User: The target is Drosophila GH25086: MRTTRNYCNDKKLKNLVTFPEITIGQGKLKYIIAKVFVHDESEQSKIVIRGVPRVKYHFDVYDQLQKEASAQDLCTECLGGGQMVHDNDKKYIKIYGRLQRLGKADHLETREILRANSQYAAYNIDAESIGMDI
The starting nanobody, numbered sequentially like the target, is: QVQLQESGGGSVQPGGSLTLSCAASGYTKHPYTSGWFRQAPGKENEGVAAIFNPRFRTTYADSVKGRFTISRDNAKDTVYLRMNSLKPEDTAIYYCASPGESPGSPEPKLYWGQGTQVTVSS

The predicted pose of the binder on its target:
């Protein structure tokens, strides 16, 4: 049986390591890209993608992420957002649009994060290099 | 089933170097996040290093900063821990860990390797 020393520090790193990097629904989504990090240790961080269908505002997507992270004693910083189409039948993702109020989204970074995930390795991922307001 | 297999442990003298490997298999949805943890005799498990998606952002425990380097080879699904300037206090069993989803669980789980022994002594 493993034992943990300095339970708070070890638990937070384990929580960050475990925290899901990509959670996106199906269909037309509002998406965000965000930083999740250990409170007081902002260098202990990773980048996550969240996409939710049928929500009223992009802030609702970020609010859901903040609640998810807070439950694991993790902090967040929104890096941007936009629109996404996620079509599993066609193995296709489109990433487009931007929202200046939530930060500057880099859709090419989002594409590379998705491409690095084995679930999406065979997908055609079409990302706008310059986001346009939708 | 997700499997993690560590290798590269052994005995070295102080100041020596070792490189640990953690080969992963069995993922249907492979995360690019991995961590190294260690447990020394009579001590509790502690985090050593982690590597995160994207662009392989890394973090280290203060006790190993500047001496240890974590890296990842995506083509081989293998995470490395290069350990330089080893000290007797680095003696421990080293474990790699990666998150994975369990179909019957709402929370992701950490999957662990079996561990590899590193011994630093004169």
């Amino acid at each position: 049986m493993r034992t943990t020393r300095n339970y708070c520090n070890d638990k937070k790193l384990k929580n960050l390591v475990t925290f899901p990097e990509i959670t996106i629904g199906q269909g037309k989504l509002k998406y965000i890209i965000a930083k999740v990090f250990v409170h007081d240790e902002s260098e202990q961080s990773k980048i996550v993608i969240r996409g939710v269908p049928r929500v009223k505002y992009h802030f609702d997507v970020y609010d859901q992420l903040q609640k998810e992270a807070s439950a694991q004693d993790l902090c967040t910083e929104c890096l941007g957002g936009g629109q996404m189409v996620h079509d599993n039948d066609k193995k296709y993702i489109k990433i487009y649009g931007r929202l200046q109020r939530l930060g500057k989204a880099d859709h090419l970074e989002t594409r590379e994060i998705l491409r690095a995930n084995s679930q999406y390795a065979a997908y055609n991922i079409d990302a706008e290099s310059i986001g346009m307001d939708i | 089933q997700v499997q993690l297999q560590e290798s590269g442990g052994g005995s070295v003298q102080p100041g020596g170097s070792l490189t640990l490997s953690c080969a992963a298999s069995g993922y249907t949805k492979h995360p690019y996040t991995s961590g190294w943890f260690r447990q020394a005799p009579g001590k509790e498990n502690e985090g050593v290093a982690a590597i995160f998606n994207p662009r392989f952002r890394t973090t280290y425990a203060d006790s190993v900063k500047g001496r240890f380097t974590i890296s990842r080879d995506n083509a081989k699904d293998t995470v490395y821990l290069r350990m330089n300037s080893l000290k007797p206090e680095d003696t421990a069993i080293y474990y790699c860990a990666s998150p994975g989803e369990s179909p019957g669980s709402p929370e992701p789980k950490l999957y662990w390797g079996q561990g590899t022994q590193v011994t630093v002594s004169s």

Advisor: Every structure and binding outcome here comes from computation, not measurement.

User: The first step is T33S+F52L+N53G+T58I. Thr33 contacts target Val17 and Glu21, Phe52 rests on Leu16, Val17, Ser45 and Lys46, and Asn53 and Thr58 only graze the target. Does this improve the predicted fit?

Advisor: Yes, predicted binding improves, making this the working design. The pose shifts: Ser33 hydrogen-bonds to target Glu21 and Lys46, Leu52 adds Gln44, and the binder's Tyr32 gains Glu21 and Ile22. Smaller side chains may let CDR1 and CDR2 settle closer, though no single substitution can be credited.

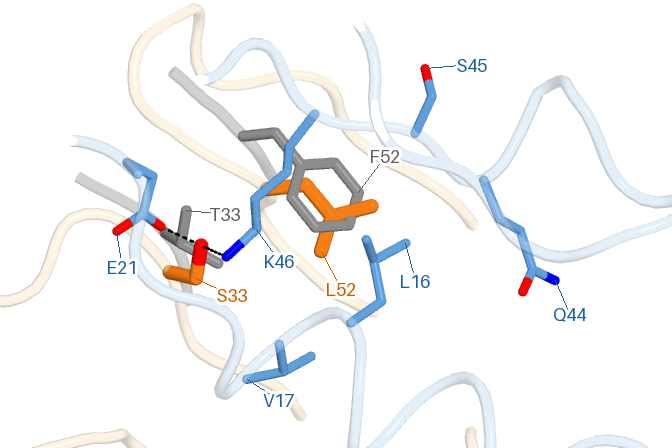
F52L and T33S near target Val17, Glu21 and Lys46, with old side chains gray, new ones orange and target residues blue. Only one of the repeated predictions is pictured each time, with dashes for its possible hydrogen bonds; the description keeps to bonds found in a majority of the models.

User: Next is Y32W+L52K+P108F. Tyr32 lies against target Glu21, Ile22, Ala116 and Asn117, Leu52 against Leu16 and Val17, and CDR3's Pro108 against Thr18 and Pro20. Can this variant out-bind the working design?

Advisor: No, it is predicted to fall far short, with no reliable pose. Lys52 would put a charge on a hydrophobic patch beside target Lys46, and the larger rings may not fit.

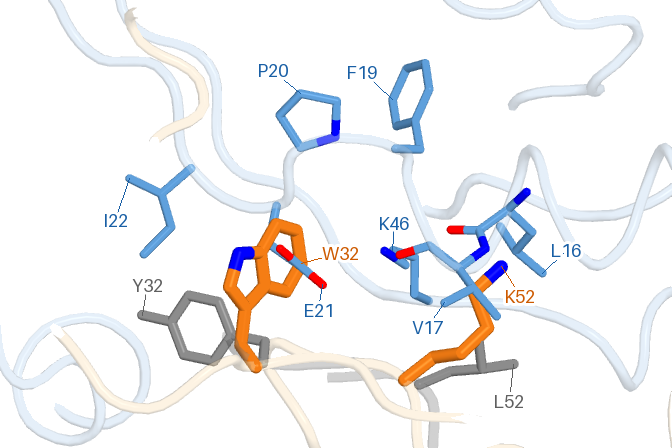
L52K and Y32W overlaid on the earlier pose, near target Leu16, Glu21 and Lys46.

User: In K29R+S33D+R55K+L110W, Lys29 touches target Gln119, Ser33 bonds to Glu21 and Lys46, Arg55 forms a salt bridge with Glu109, and Leu110 touches Lys14. Is binding preserved?

Advisor: No, predicted binding drops sharply, and the model cannot place the binder with confidence. Repulsion between Asp33 and target Glu21 is one plausible cause.

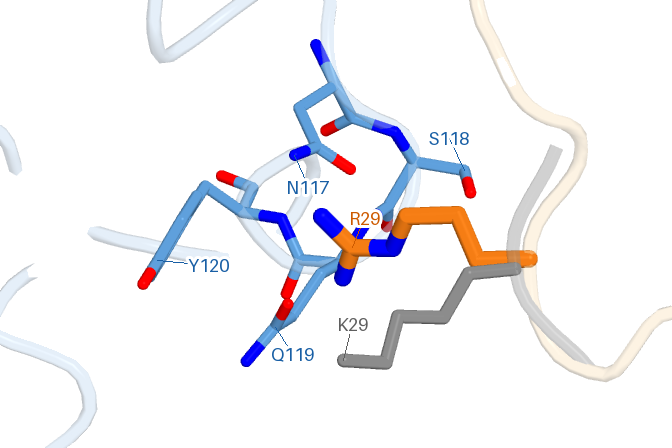
K29R overlaid on the earlier pose, near target Ser118 and Gln119.

User: Consider S33A+L52Y+G53R+P54A. Ser33 and Leu52 still contact target Glu21 and Val17 respectively, Gly53 skims Ile47, and Pro54 meets Glu21, Ile47 and Ile113. Does this make a weaker binder?

Advisor: Yes, much weaker in the prediction, and no dependable pose emerges. Ala33 lacks a hydrogen-bonding hydroxyl, while Tyr52 and Arg53 may crowd CDR2.

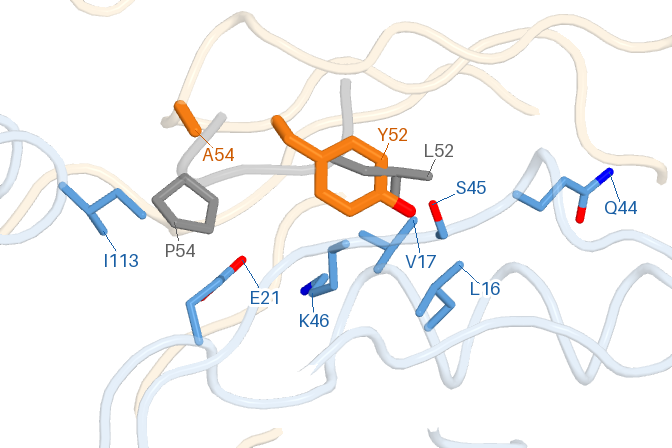
L52Y and P54A overlaid on the earlier pose, near target Val17, Lys46 and Ile113.

User: Y32I+R55M+R57F+L110I replaces the ring by target Ala116, the arginine paired with Glu109, and residues touching Ser45 and Lys14. Does complementarity improve?

Advisor: No, modelled binding worsens greatly, leaving the pose uncertain. Losing both the aromatic ring and the salt bridge probably costs more than extra hydrophobicity repays.

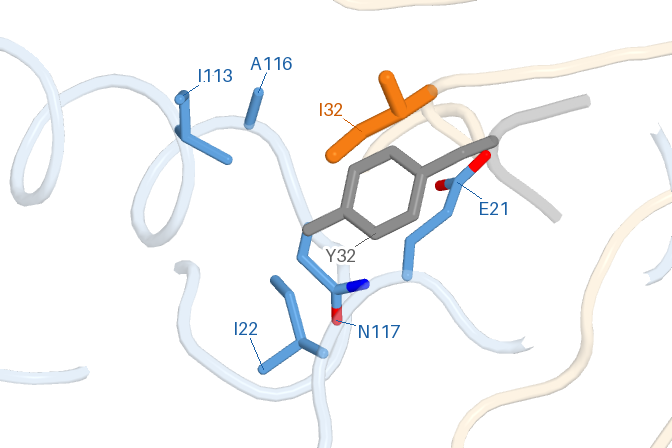
Y32I near target Glu21, Ile113 and Ala116.

User: In R57N+P103K+L110P, Arg57 leans on target Ser45, Pro103 has no stable contact, and Leu110 touches Lys14. Can this variant beat the working design?

Advisor: Yes, it is predicted to, and it becomes the working design. Asn57 hydrogen-bonds to the backbone of target Ser45, Pro110 meets Thr18, and Lys103 stays free. As the pose shifts, the binder's Tyr32 and Ser33 gain backbone hydrogen bonds to Glu21, while Ser33 and Leu52 release Lys46. This reseating may explain the gain.

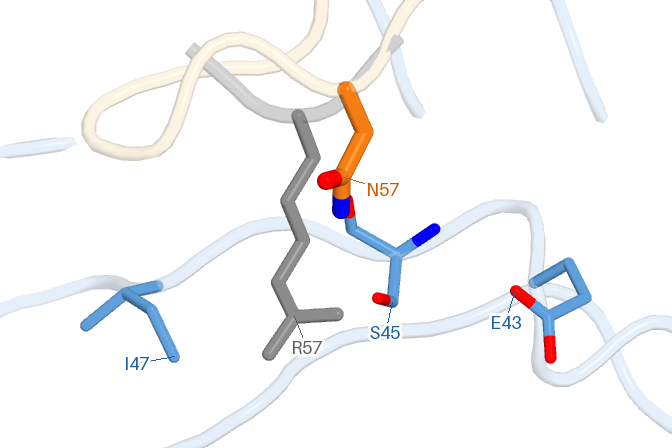
R57N near target Glu43, Ser45 and Ile47.

User: Next comes Y32F+L52I+G53S+P99A. Tyr32 now bonds to target Ile113's backbone, Leu52 covers Leu16, Val17, Gln44 and Ser45, Gly53 pairs backbone to backbone with Ile47, and Pro99 touches Thr18 and Glu21. Does binding hold up?

Advisor: No, predicted binding is reduced. Phe32 loses target Ile22 and Ile113, Ile52 touches only Lys46, and Ala99 keeps the proline's partners. Ser53 and Asn57 make neither of the earlier bonds to the target's backbone, suggesting CDR2 sits less snugly on that strand.

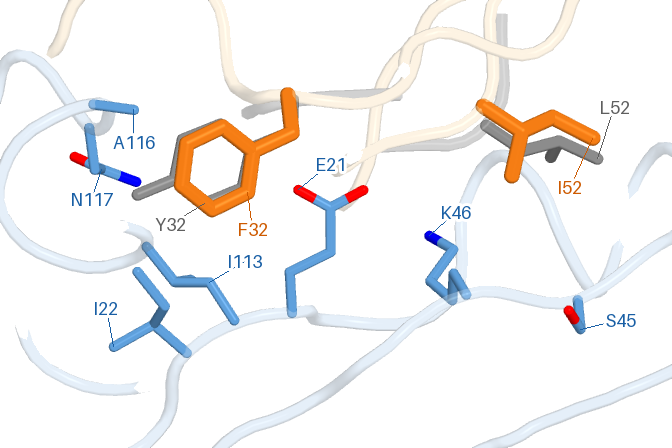
Y32F and L52I near target Glu21, Lys46 and Ala116.

User: L52E+G53N changes just the leucine on target Leu16 and Val17 and the glycine paired with Ile47. Is this binder weaker?

Advisor: Yes, it is predicted to be far weaker, with no trustworthy pose. A carboxylate suits that hydrophobic patch poorly, and Asn53 may obstruct the backbone pairing.

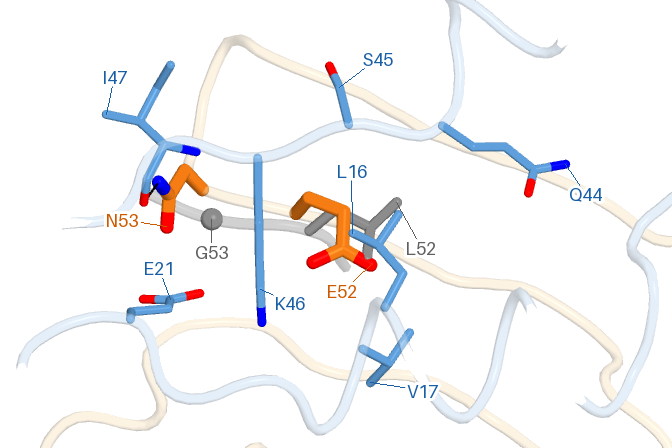
L52E and G53N near target Leu16, Val17 and Ile47.

User: P54G+P99H replaces one proline resting on target Ile47 and Ile113 and another on Thr18 and Glu21. Does the fit improve?

Advisor: No, computed binding is much worse, and the binder's placement is unresolved. Gly54 would give up hydrophobic contact and loop rigidity, and His99 may be too bulky.

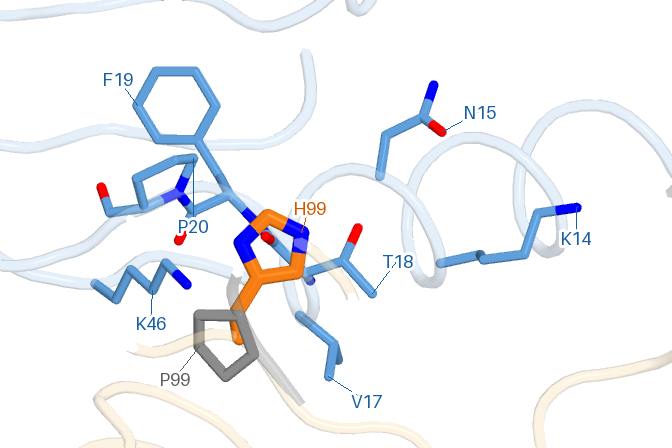
P99H overlaid on the earlier pose, near target Val17, Thr18 and Pro20.

User: In T28S+S33R, Thr28 only brushes target Gln119, while Ser33 hydrogen-bonds to Glu21. Can this variant outdo the working design?

Advisor: No, it falls far short in the prediction, without a credible pose. Arginine might seem to complement target Glu21, but probably lacks room there and brings positive charge near Lys46.

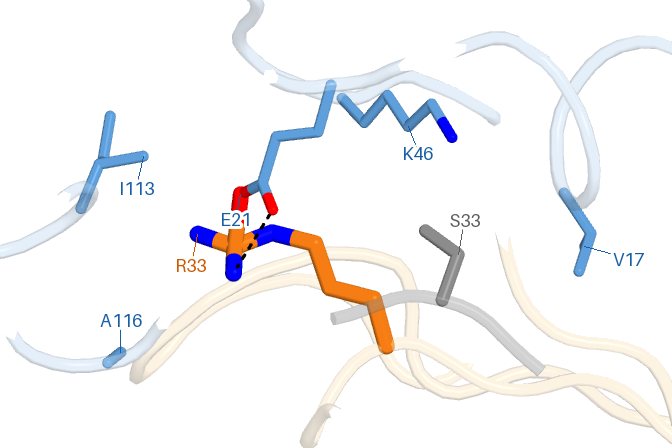
S33R near target Val17, Glu21 and Lys46.

User: With K29S+Y32F, Lys29 is only grazing target Ile22, Asn117 and Gln119, while Tyr32 fills the site around Ile113 and Ala116. Is binding preserved?

Advisor: Preserved and improved, by prediction, so this becomes the working design. Ser29 settles against target Gln119. Phe32 keeps Glu21, Ile113, Ala116 and Asn117, but loses Ile22 and the hydroxyl's bond to Ile113; the binder's Asn57 also releases Ser45. The contacts do not readily explain the gain, but the hydroxyl appears dispensable.

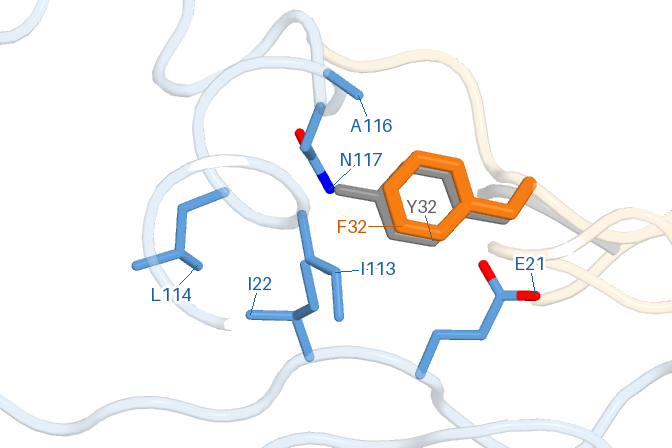
Y32F near target Glu21, Ile113, Ala116 and Asn117.

User: L52I+G53N+P99R+S102Y alters the residues on target Leu16, Ile47 and Thr18, plus Ser102, which bonds to Ile22's backbone. Does this weaken the binder?

Advisor: Yes, predicted binding is weaker, and the pose is different. Ile52 lies on target Ile130, Met132 and Ile134, Asn53 pairs with Lys104's backbone, Arg99 sits by like-charged Arg98, and Tyr102 makes no lasting contact. The substitutions probably spoil the fit at the original site.

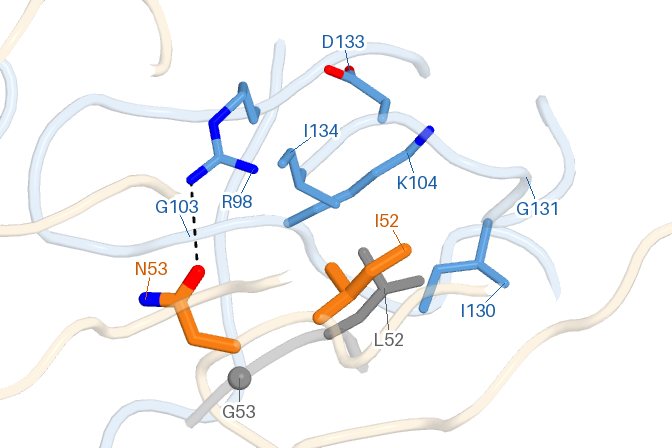
L52I and G53N, with the old binder overlaid on the new pose, near target Lys104, Ile130 and Ile134.

User: In F32I+S34F, Phe32 nestles among target Glu21, Ile113, Ala116 and Asn117, while Ser34 scarcely reaches Val17. Does complementarity improve?

Advisor: No, modelled binding worsens. Ile32 only skims target Glu21 and Ile113, and Phe34 gains nothing. The binder's Asn57 bonds to Ser45 again, but Arg55 loses Ile47. Isoleucine seemingly cannot fill the space a flat ring does.

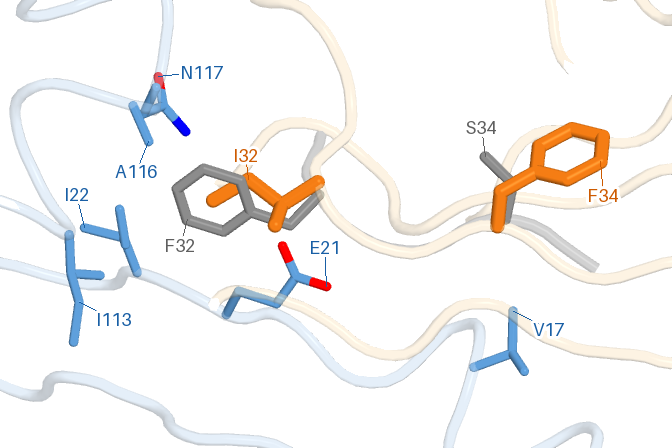
F32I and S34F near target Val17, Glu21 and Ile113.

User: S29E+P54G+P99H changes the serine on target Gln119 and the prolines on Ile47 and Thr18. Can it out-bind the working design?

Advisor: No, it is predicted to fall far short, with no convincing pose. The two proline substitutions did likewise without Glu29, so they probably suffice to explain it.

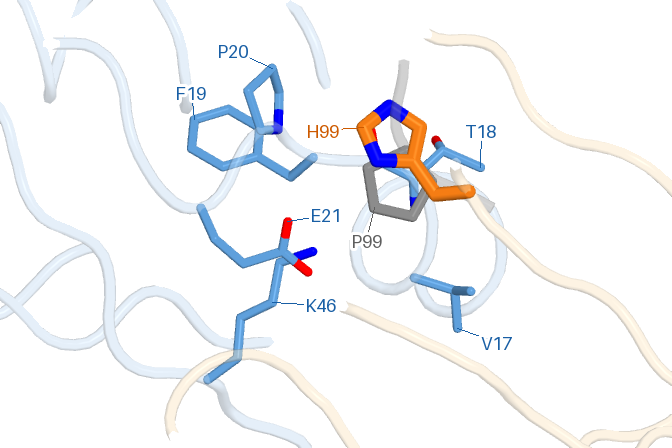
P99H near target Thr18, Pro20 and Glu21.

User: In S33T+G53L, Ser33 bonds to target Glu21 and Gly53 to Ile47's backbone. Is binding preserved?

Advisor: No, predicted binding is greatly reduced, although those bonds survive. Thr33 adds target Val17 and Lys46, and Leu53 adds Glu21, while the binder's Phe32 stops packing against Glu21 and Arg55 leaves Ile47. The contacts hardly explain so large a drop; crowding around Glu21 is possible.

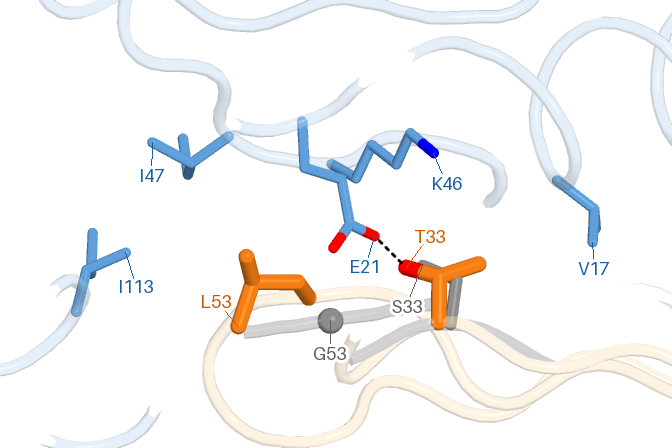
S33T and G53L near target Glu21, Lys46 and Ile47.

User: Which design is best overall?

Advisor: The one carrying K29S+Y32F+T33S+F52L+N53G+R57N+T58I+P103K+L110P. It is predicted to bind far better than the start, with moderate confidence in its interface: QVQLQESGGGSVQPGGSLTLSCAASGYTSHPFSSGWFRQAPGKENEGVAAILGPRFNITYADSVKGRFTISRDNAKDTVYLRMNSLKPEDTAIYYCASPGESKGSPEPKPYWGQGTQVTVSS

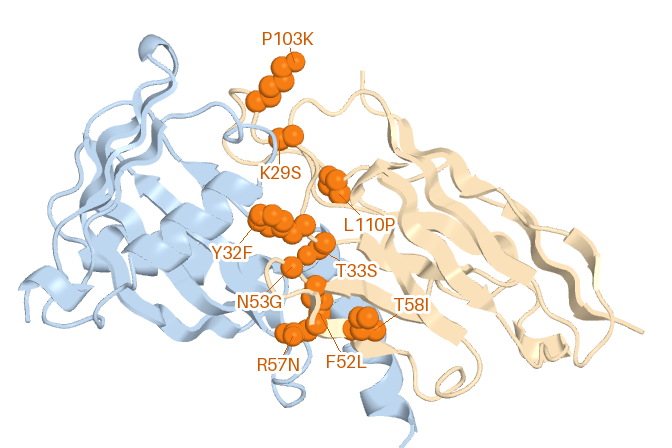
The final complex, with the target pale blue, the binder pale orange and substituted side chains as orange spheres.

User: What does this target want from a binder?

Advisor: The predictions favor compact loops around target Glu21 and the Ser45 to Ile47 strand, though combined substitutions make individual preferences tentative. In CDR1, that means phenylalanine or tyrosine at 32 against target Ile113 and Ala116, and a small hydroxyl at 33 for Glu21. In CDR2, it means Leu52 on target Leu16 and Val17, Gly53 pairing with Ile47's backbone, Pro54 on Ile47 and Ile113, and Arg55 opposite Glu109. CDR3 prolines at 99, 108 and 110 cover target Thr18 and Pro20, while framework Phe37 and Trp112 rest on Lys14.

The predictions argue against charge at binder positions 33 or 52, a side chain at 53, isoleucine replacing the ring at 32, and giving up the prolines at 54 and 99.